Side-chain swaps in a minibinder against a Nocardia GAF domain-containing protein

The target, a GAF domain-containing protein from Nocardia: MCLPAPRAVRPIETAGEPDCRRIAAAISAALPGRPAVGIAAVGAGRLESGGAASNSRAHLLEDTQLIHLGGPVRDAAAGGRPILVADMALETQWDNDFRREVQMLGARSLFCQPVTAASEVVGVITLYGSRPNAFHAAAPDLLRPFRVTVTDALIRLHTSER

The starting minibinder, 68 residues long: MSEVARYAQADPDFLYGSMMLFGRAAAIGGLSDADKAAFNEGSRIPDPLERLMATEPLYEKAKDRLAR

Modelled complex:
């Protein structure tokens, strides 16, 4: 009897992901309009993987951010500052293909909040709005109750990836 | 049926957006020649939802290789 070496041991990279998915869903449920929500892990200013997502729409939107070389999540991760996209249809700073794909997946507006631990960005929370102007300058206040929880989950995720 | 497929069933724009994303991931790299051929074969399925369901696993494979 050969016990085939099961490939079941890839869970380290996802050890913290169920927490982040649950938190993304909780953020979505708590916010007006129930936006799709992603939580992406960042290391050394770069996206490390596709973000945890509140639903399937957010899942593919987070994948779009990962697959393209540019985008607002990447900019928030690198710059460490929030990014507000009032209307993706009017943006010019990112690739036409990126902007079209985000819109076809159902996002017209975005808010990206970097999350910091020990003076380093450890992740980005992204809110996706189906209409233009779904978010505004008060969006950081709406996310405040979740910041510690998200930060802790991202730290656990980075630790398990070692 | 995956959750992505269920979303796509109810939302034609999401269906088209998903297929654009799947094609981009397959084109950028990460798939072997055999997997690219399988993706191309699946992408010829006439029914859009069945097309999505046939290509989604190859998309996930391509995405995982790009993330590495």

The site is mostly helical, with target L60, I67, M104 and L105 offering hydrophobic surface among the charged R57, D63, D97 and E101. At the start, binder V4, F14, L21 and F22 gather around target L60. Binder R24 forms salt bridges with target D97 and E101, while binder Y59 and K63 engage target D63.

All structures and binding effects here are computed, so experiments could show something different. Each step is made on the best design so far, the incumbent, and its swaps carry forward only if the variant beats it.

Step 1. Y to I at position 7 and F to R at position 14 greatly reduce predicted binding. Binder Y7 hydrogen bonds to target N55, and binder F14 lies against target R57, L60 and L105. The variant has no reliable docked position. A positive charge beside an arginine and leucines looks unfavorable, though losing the tyrosine may also matter.

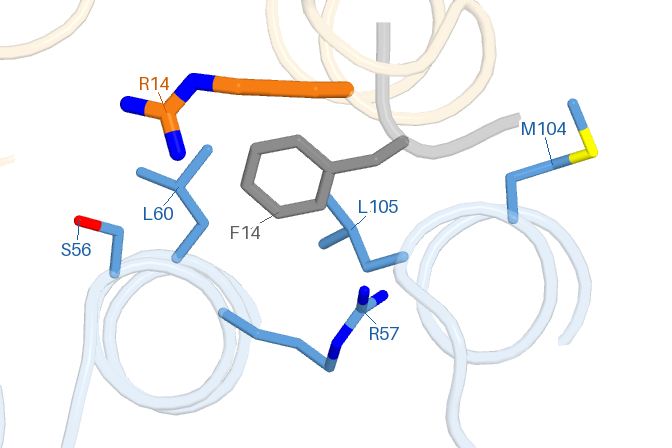
F to R at position 14 near target R57, L60 and L105, with the old side chain gray, the new one orange and target residues blue. Each close-up shows one of several predicted models, with close polar atoms joined by dashes; a bond that most other predictions lack is treated as absent in the text.

Step 2. With M to I at position 20 and R to N at position 68, predicted affinity rises, giving a new incumbent. Binder I20 keeps methionine's contact with target E101 and adds M104, which binder Y16 releases. At the binder's tail, R68 has no steady partner, whereas N68 grazes target V9 and R10. Binder L21 also gains contact with target D63.

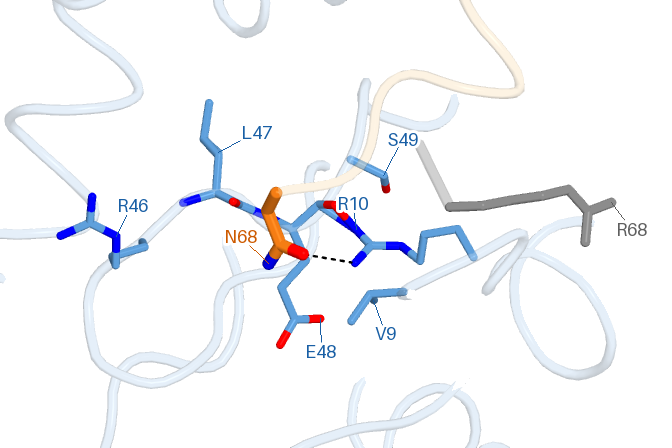
R to N at position 68, with target V9, R10 and E48.

Step 3. G to R at position 17 comes with N to Q at position 68, and predicted affinity falls sharply. Binder G17, in helix 2, just brushes target M104 and L105, so there may be little room for a long, charged side chain. No dependable complex emerges, and the tail swap's share is unknown.

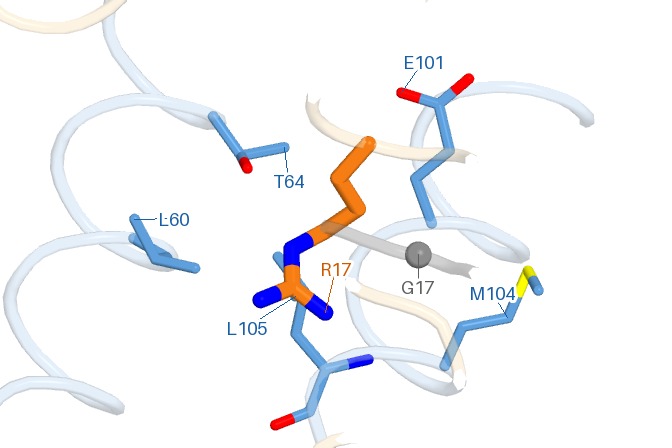
G to R at position 17, with target L60, M104 and L105.

Step 4. Swapping G to F at position 17 and A to Q at position 67 leaves predicted binding much reduced. Binder F17 rests on target L105, and binder Q67 meets target L66 and hydrogen bonds to the E48 backbone, where alanine makes only faint contact. However, the binder shifts, separating its V4 from target L60 and its Y7 from target R57. The new contacts seem to cost the overall fit.

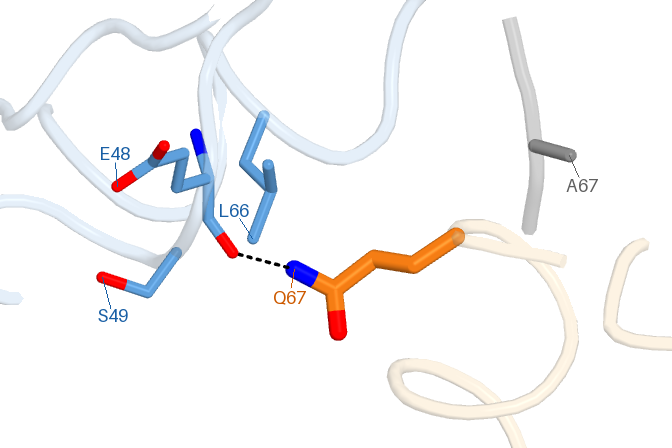
A to Q at position 67, with target E48, S49 and L66.

Step 5. N to R at position 68, on its own, reduces predicted binding. The restored arginine leans on target E48 in place of asparagine's light touch on V9 and R10. Binder Y16 regains target M104, and binder L21 loses target D63. This reversal suggests that asparagine contributes to the gain in step 2, perhaps indirectly.

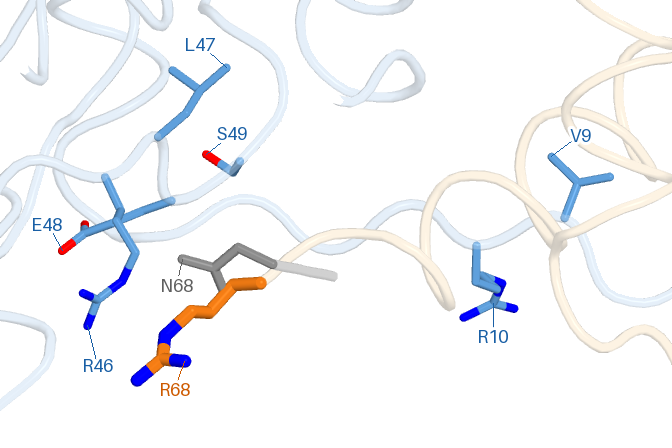
N to R at position 68, with target V9, R10 and E48.

Step 6. After D to E at position 13 and R to Y at position 24, predicted affinity falls steeply. In the incumbent, binder D13 contacts target M104, while binder R24 lies along target I67 and H68 and pairs with D97 and E101. The variant cannot be placed with confidence. Tyrosine cannot form those salt bridges, a likely cause, although neither swap is tested alone.

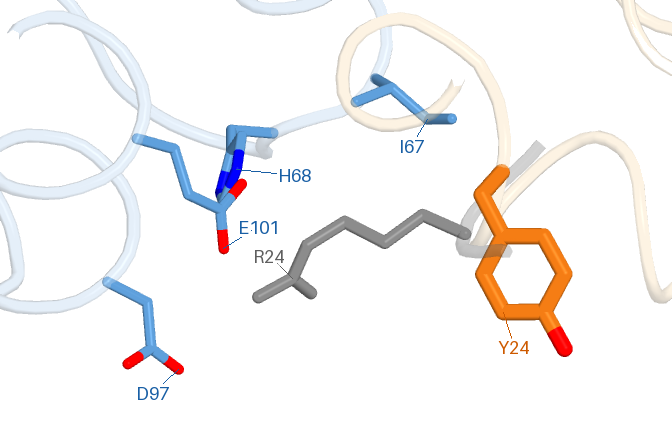
R to Y at position 24, with target I67, H68, D97 and E101.

Step 7. S to V at position 18 plus I to M at position 20 strongly reduces predicted binding. Valine, like serine, only skims target L60 and L105, and methionine trades target M104 for R100. Binder Y7 loses target R57, and binder E60 loses its hydrogen bond to target H59. The branched valine may disturb helix 2, but its effect cannot be separated from methionine's.

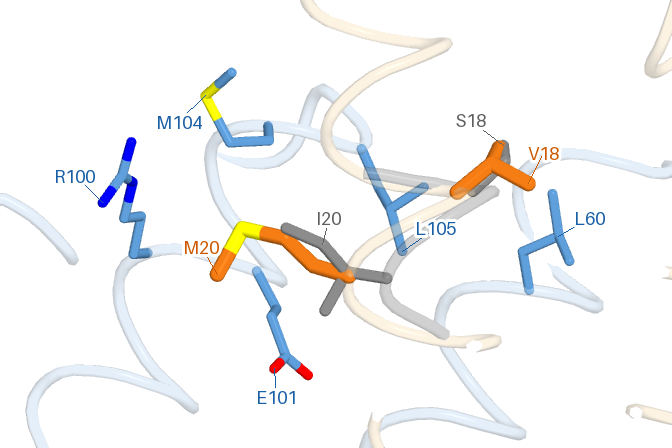
S to V at position 18 and I to M at position 20, with target L60, R100, E101, M104 and L105.

Step 8. The swaps are I to Y at position 20 and A to Y at position 67, and predicted affinity falls a long way. Binder Y20 adds target R100 to isoleucine's contacts, and binder Y67 reaches target L66. As in step 4, the binder moves, its E3 leaving target S56 and its V4 leaving target L60. Both variants enlarge residue 67, making bulk there a suspect.

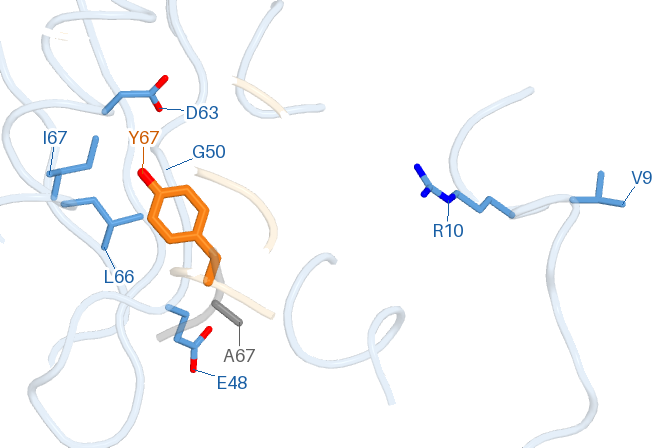
A to Y at position 67, with target R10, E48 and L66.

Step 9. F to V at position 14 and K to T at position 63 cut predicted binding severely. Binder F14 spans target R57, L60 and L105, and binder K63 forms a salt bridge with target D63. The variant finds no convincing position. Valine probably covers too little of that surface, and threonine lacks the charge, so either could be responsible.

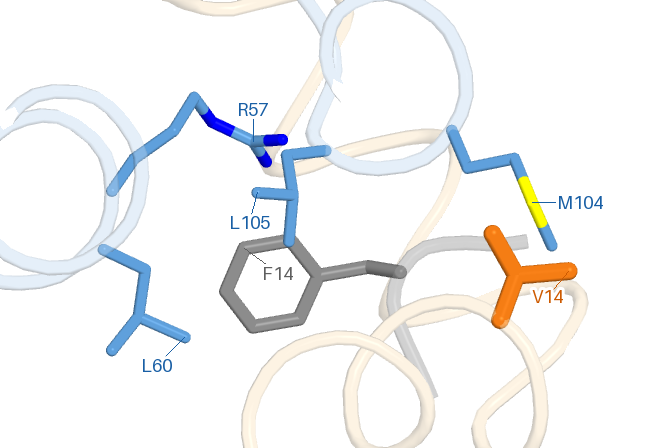
F to V at position 14, with target R57, L60, M104 and L105.

Step 10. With K to S at position 63 alone, predicted binding is greatly reduced. Lysine both lies against target D63 and complements its charge, and with the short, neutral serine there is no reliable complex. This incumbent appears to depend on that interaction.

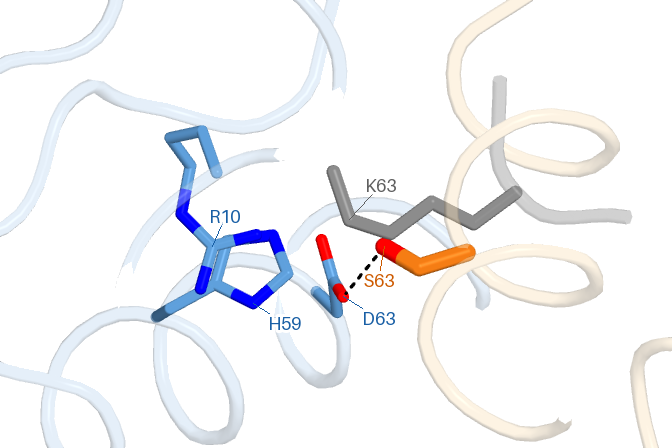
K to S at position 63, with target R10, H59 and D63.

Step 11. Pairing F to I at position 22 with Y to L at position 59 sends predicted affinity far down. Both original rings contact target L60, and the tyrosine also hydrogen bonds to target D63. The replacements remain hydrophobic, yet docking becomes uncertain, suggesting that ring shape, reach or the hydroxyl matters.

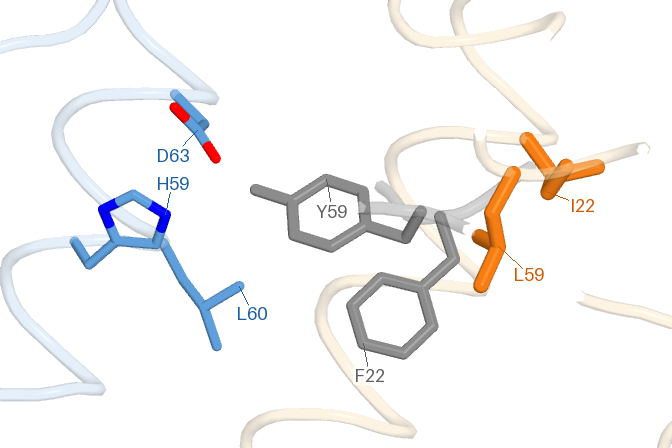
F to I at position 22 and Y to L at position 59, with target H59, L60 and D63.

Step 12. D to T at position 11 and Y to F at position 59 reduce predicted binding by a wide margin. Binder D11 has only a glancing contact with target R57 here. Phenylalanine keeps the ring of binder Y59 but cannot hydrogen bond to target D63. That is a tempting explanation, but there is no trustworthy structure to inspect, and the swap at 11 could affect the binder's loop.

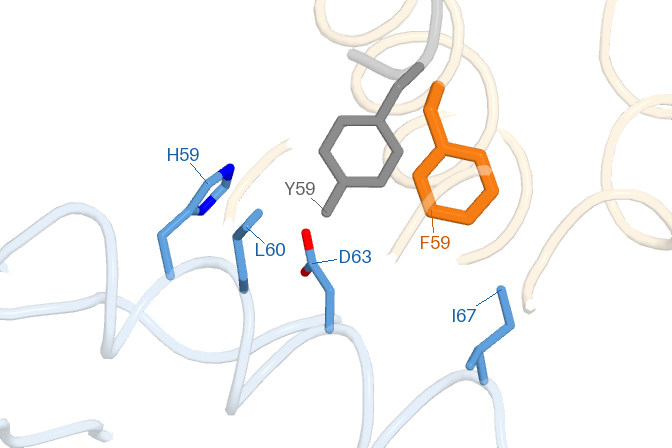
Y to F at position 59, with target H59, L60, D63 and I67.

Step 13. When Y to V at position 59 is the only swap, predicted affinity falls heavily. Valine offers neither the ring that meets target L60 nor the hydroxyl that bonds to target D63, and the binder's placement becomes unreliable. This isolates position 59 as important, without telling us which feature counts more.

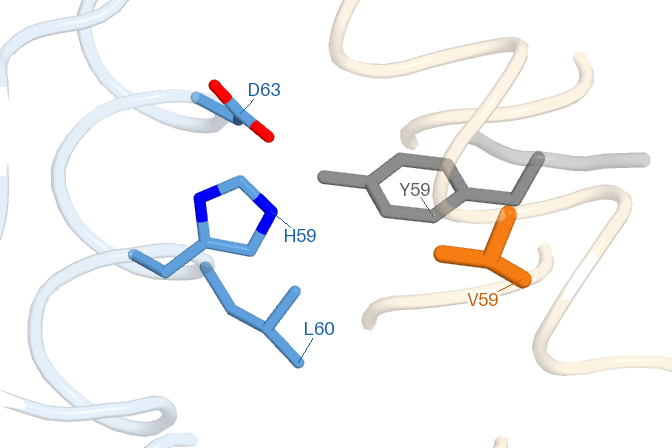
Y to V at position 59, with target H59, L60 and D63.

Step 14. M to L at position 19 and A to V at position 25 greatly improve predicted binding, and both enter the incumbent. Alanine hardly reaches target I67, whereas valine sits against it, plausibly burying more hydrophobic surface. Binder Y59 loses its packing against target D63. Binder residue 19 has no steady target contact either way, but could help through the binder's own fold, so the credit belongs to the pair.

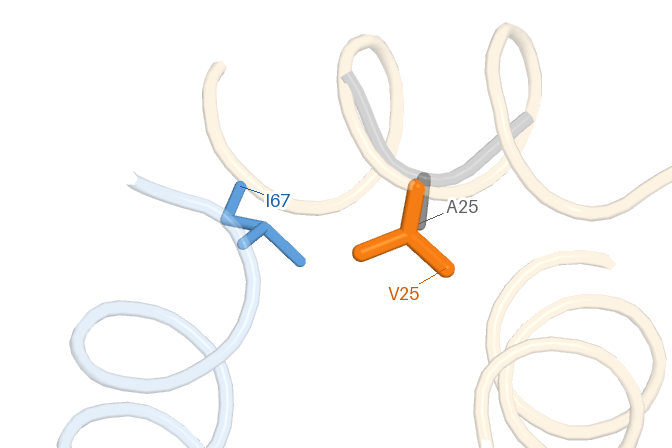
A to V at position 25, with target I67.

Step 15. K to S at position 63 is tried on this new background, and predicted affinity rises, so the variant becomes the incumbent. Serine hydrogen bonds to target D63, replacing lysine's salt bridge and its packing against target H59 and D63. Binder I28 gains target I67, while binder D11 loses a salt bridge to target R57 and binder R24 leaves target H68. Only the swaps at 19 and 25 distinguish this from step 10, so perhaps firmer packing around target I67 makes the lysine dispensable.

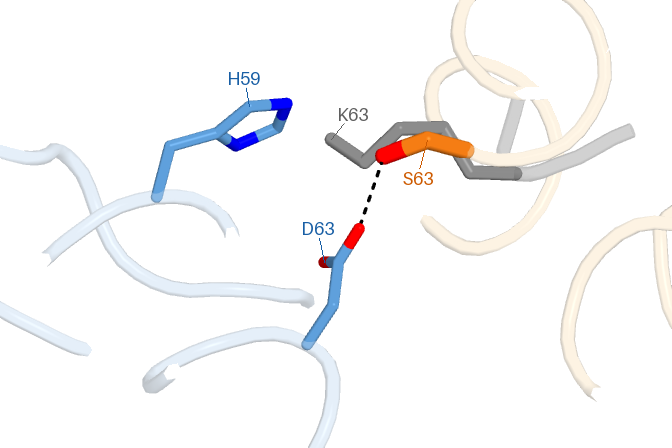
K to S at position 63, with target H59 and D63.

Step 16. With V to S at position 4 and F to G at position 14, predicted binding is sharply reduced. Both original side chains cover target L60, and the phenylalanine also meets target R57 and L105. No credible complex remains. Lost hydrophobic contact is the likely reason, and glycine may also loosen helix 2.

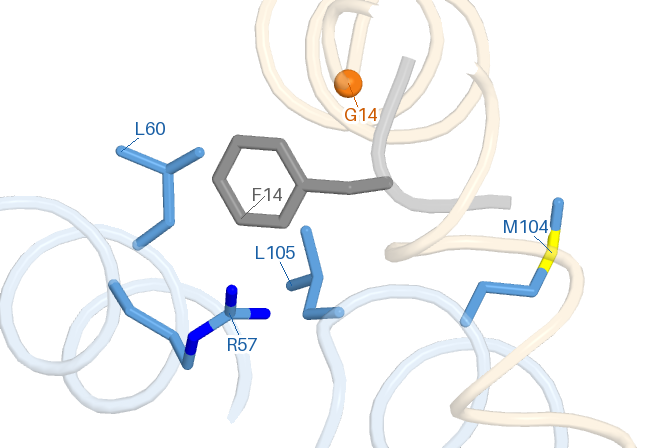
F to G at position 14, with target R57, L60, M104 and L105.

The best design overall comes from step 15, with a confidently modelled interface and predicted binding much improved over the start. It carries L19, I20, V25, S63 and N68: MSEVARYAQADPDFLYGSLILFGRVAAIGGLSDADKAAFNEGSRIPDPLERLMATEPLYEKASDRLAN

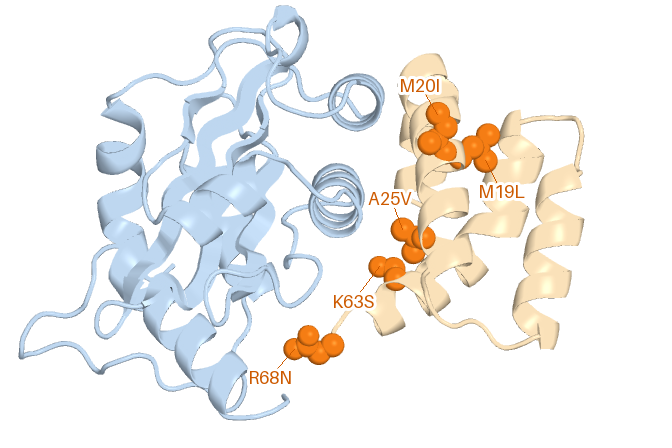
The whole final complex, with the target pale blue, the binder pale orange and side chains that differ from the start as orange spheres.

The predictions favor hydrophobic cover over target L60 and I67. Binder V4, F14, L21, F22 and Y59 surround the former, and binder L21, R24, V25 and I28 meet the latter, while binder I20 lies against target E101 and M104. For the acidic residues, they favor arginine at binder position 24, facing target D97 and E101, and tyrosine at 59, hydrogen bonding to target D63. The case for that tyrosine includes a single swap, whereas those for binder F14 and R24 rest on paired swaps. At binder position 63, serine beats lysine only in the background carrying L19 and V25, and at 68 asparagine is preferred to arginine.

The predictions argue against replacing the binder's aromatics at 14, 22 and 59 or removing the charge at 24. More tentatively, since those swaps come in pairs, they also disfavor extra bulk at binder positions 17, 18 and 67. A larger side chain can add a local contact while the design as a whole fits worse.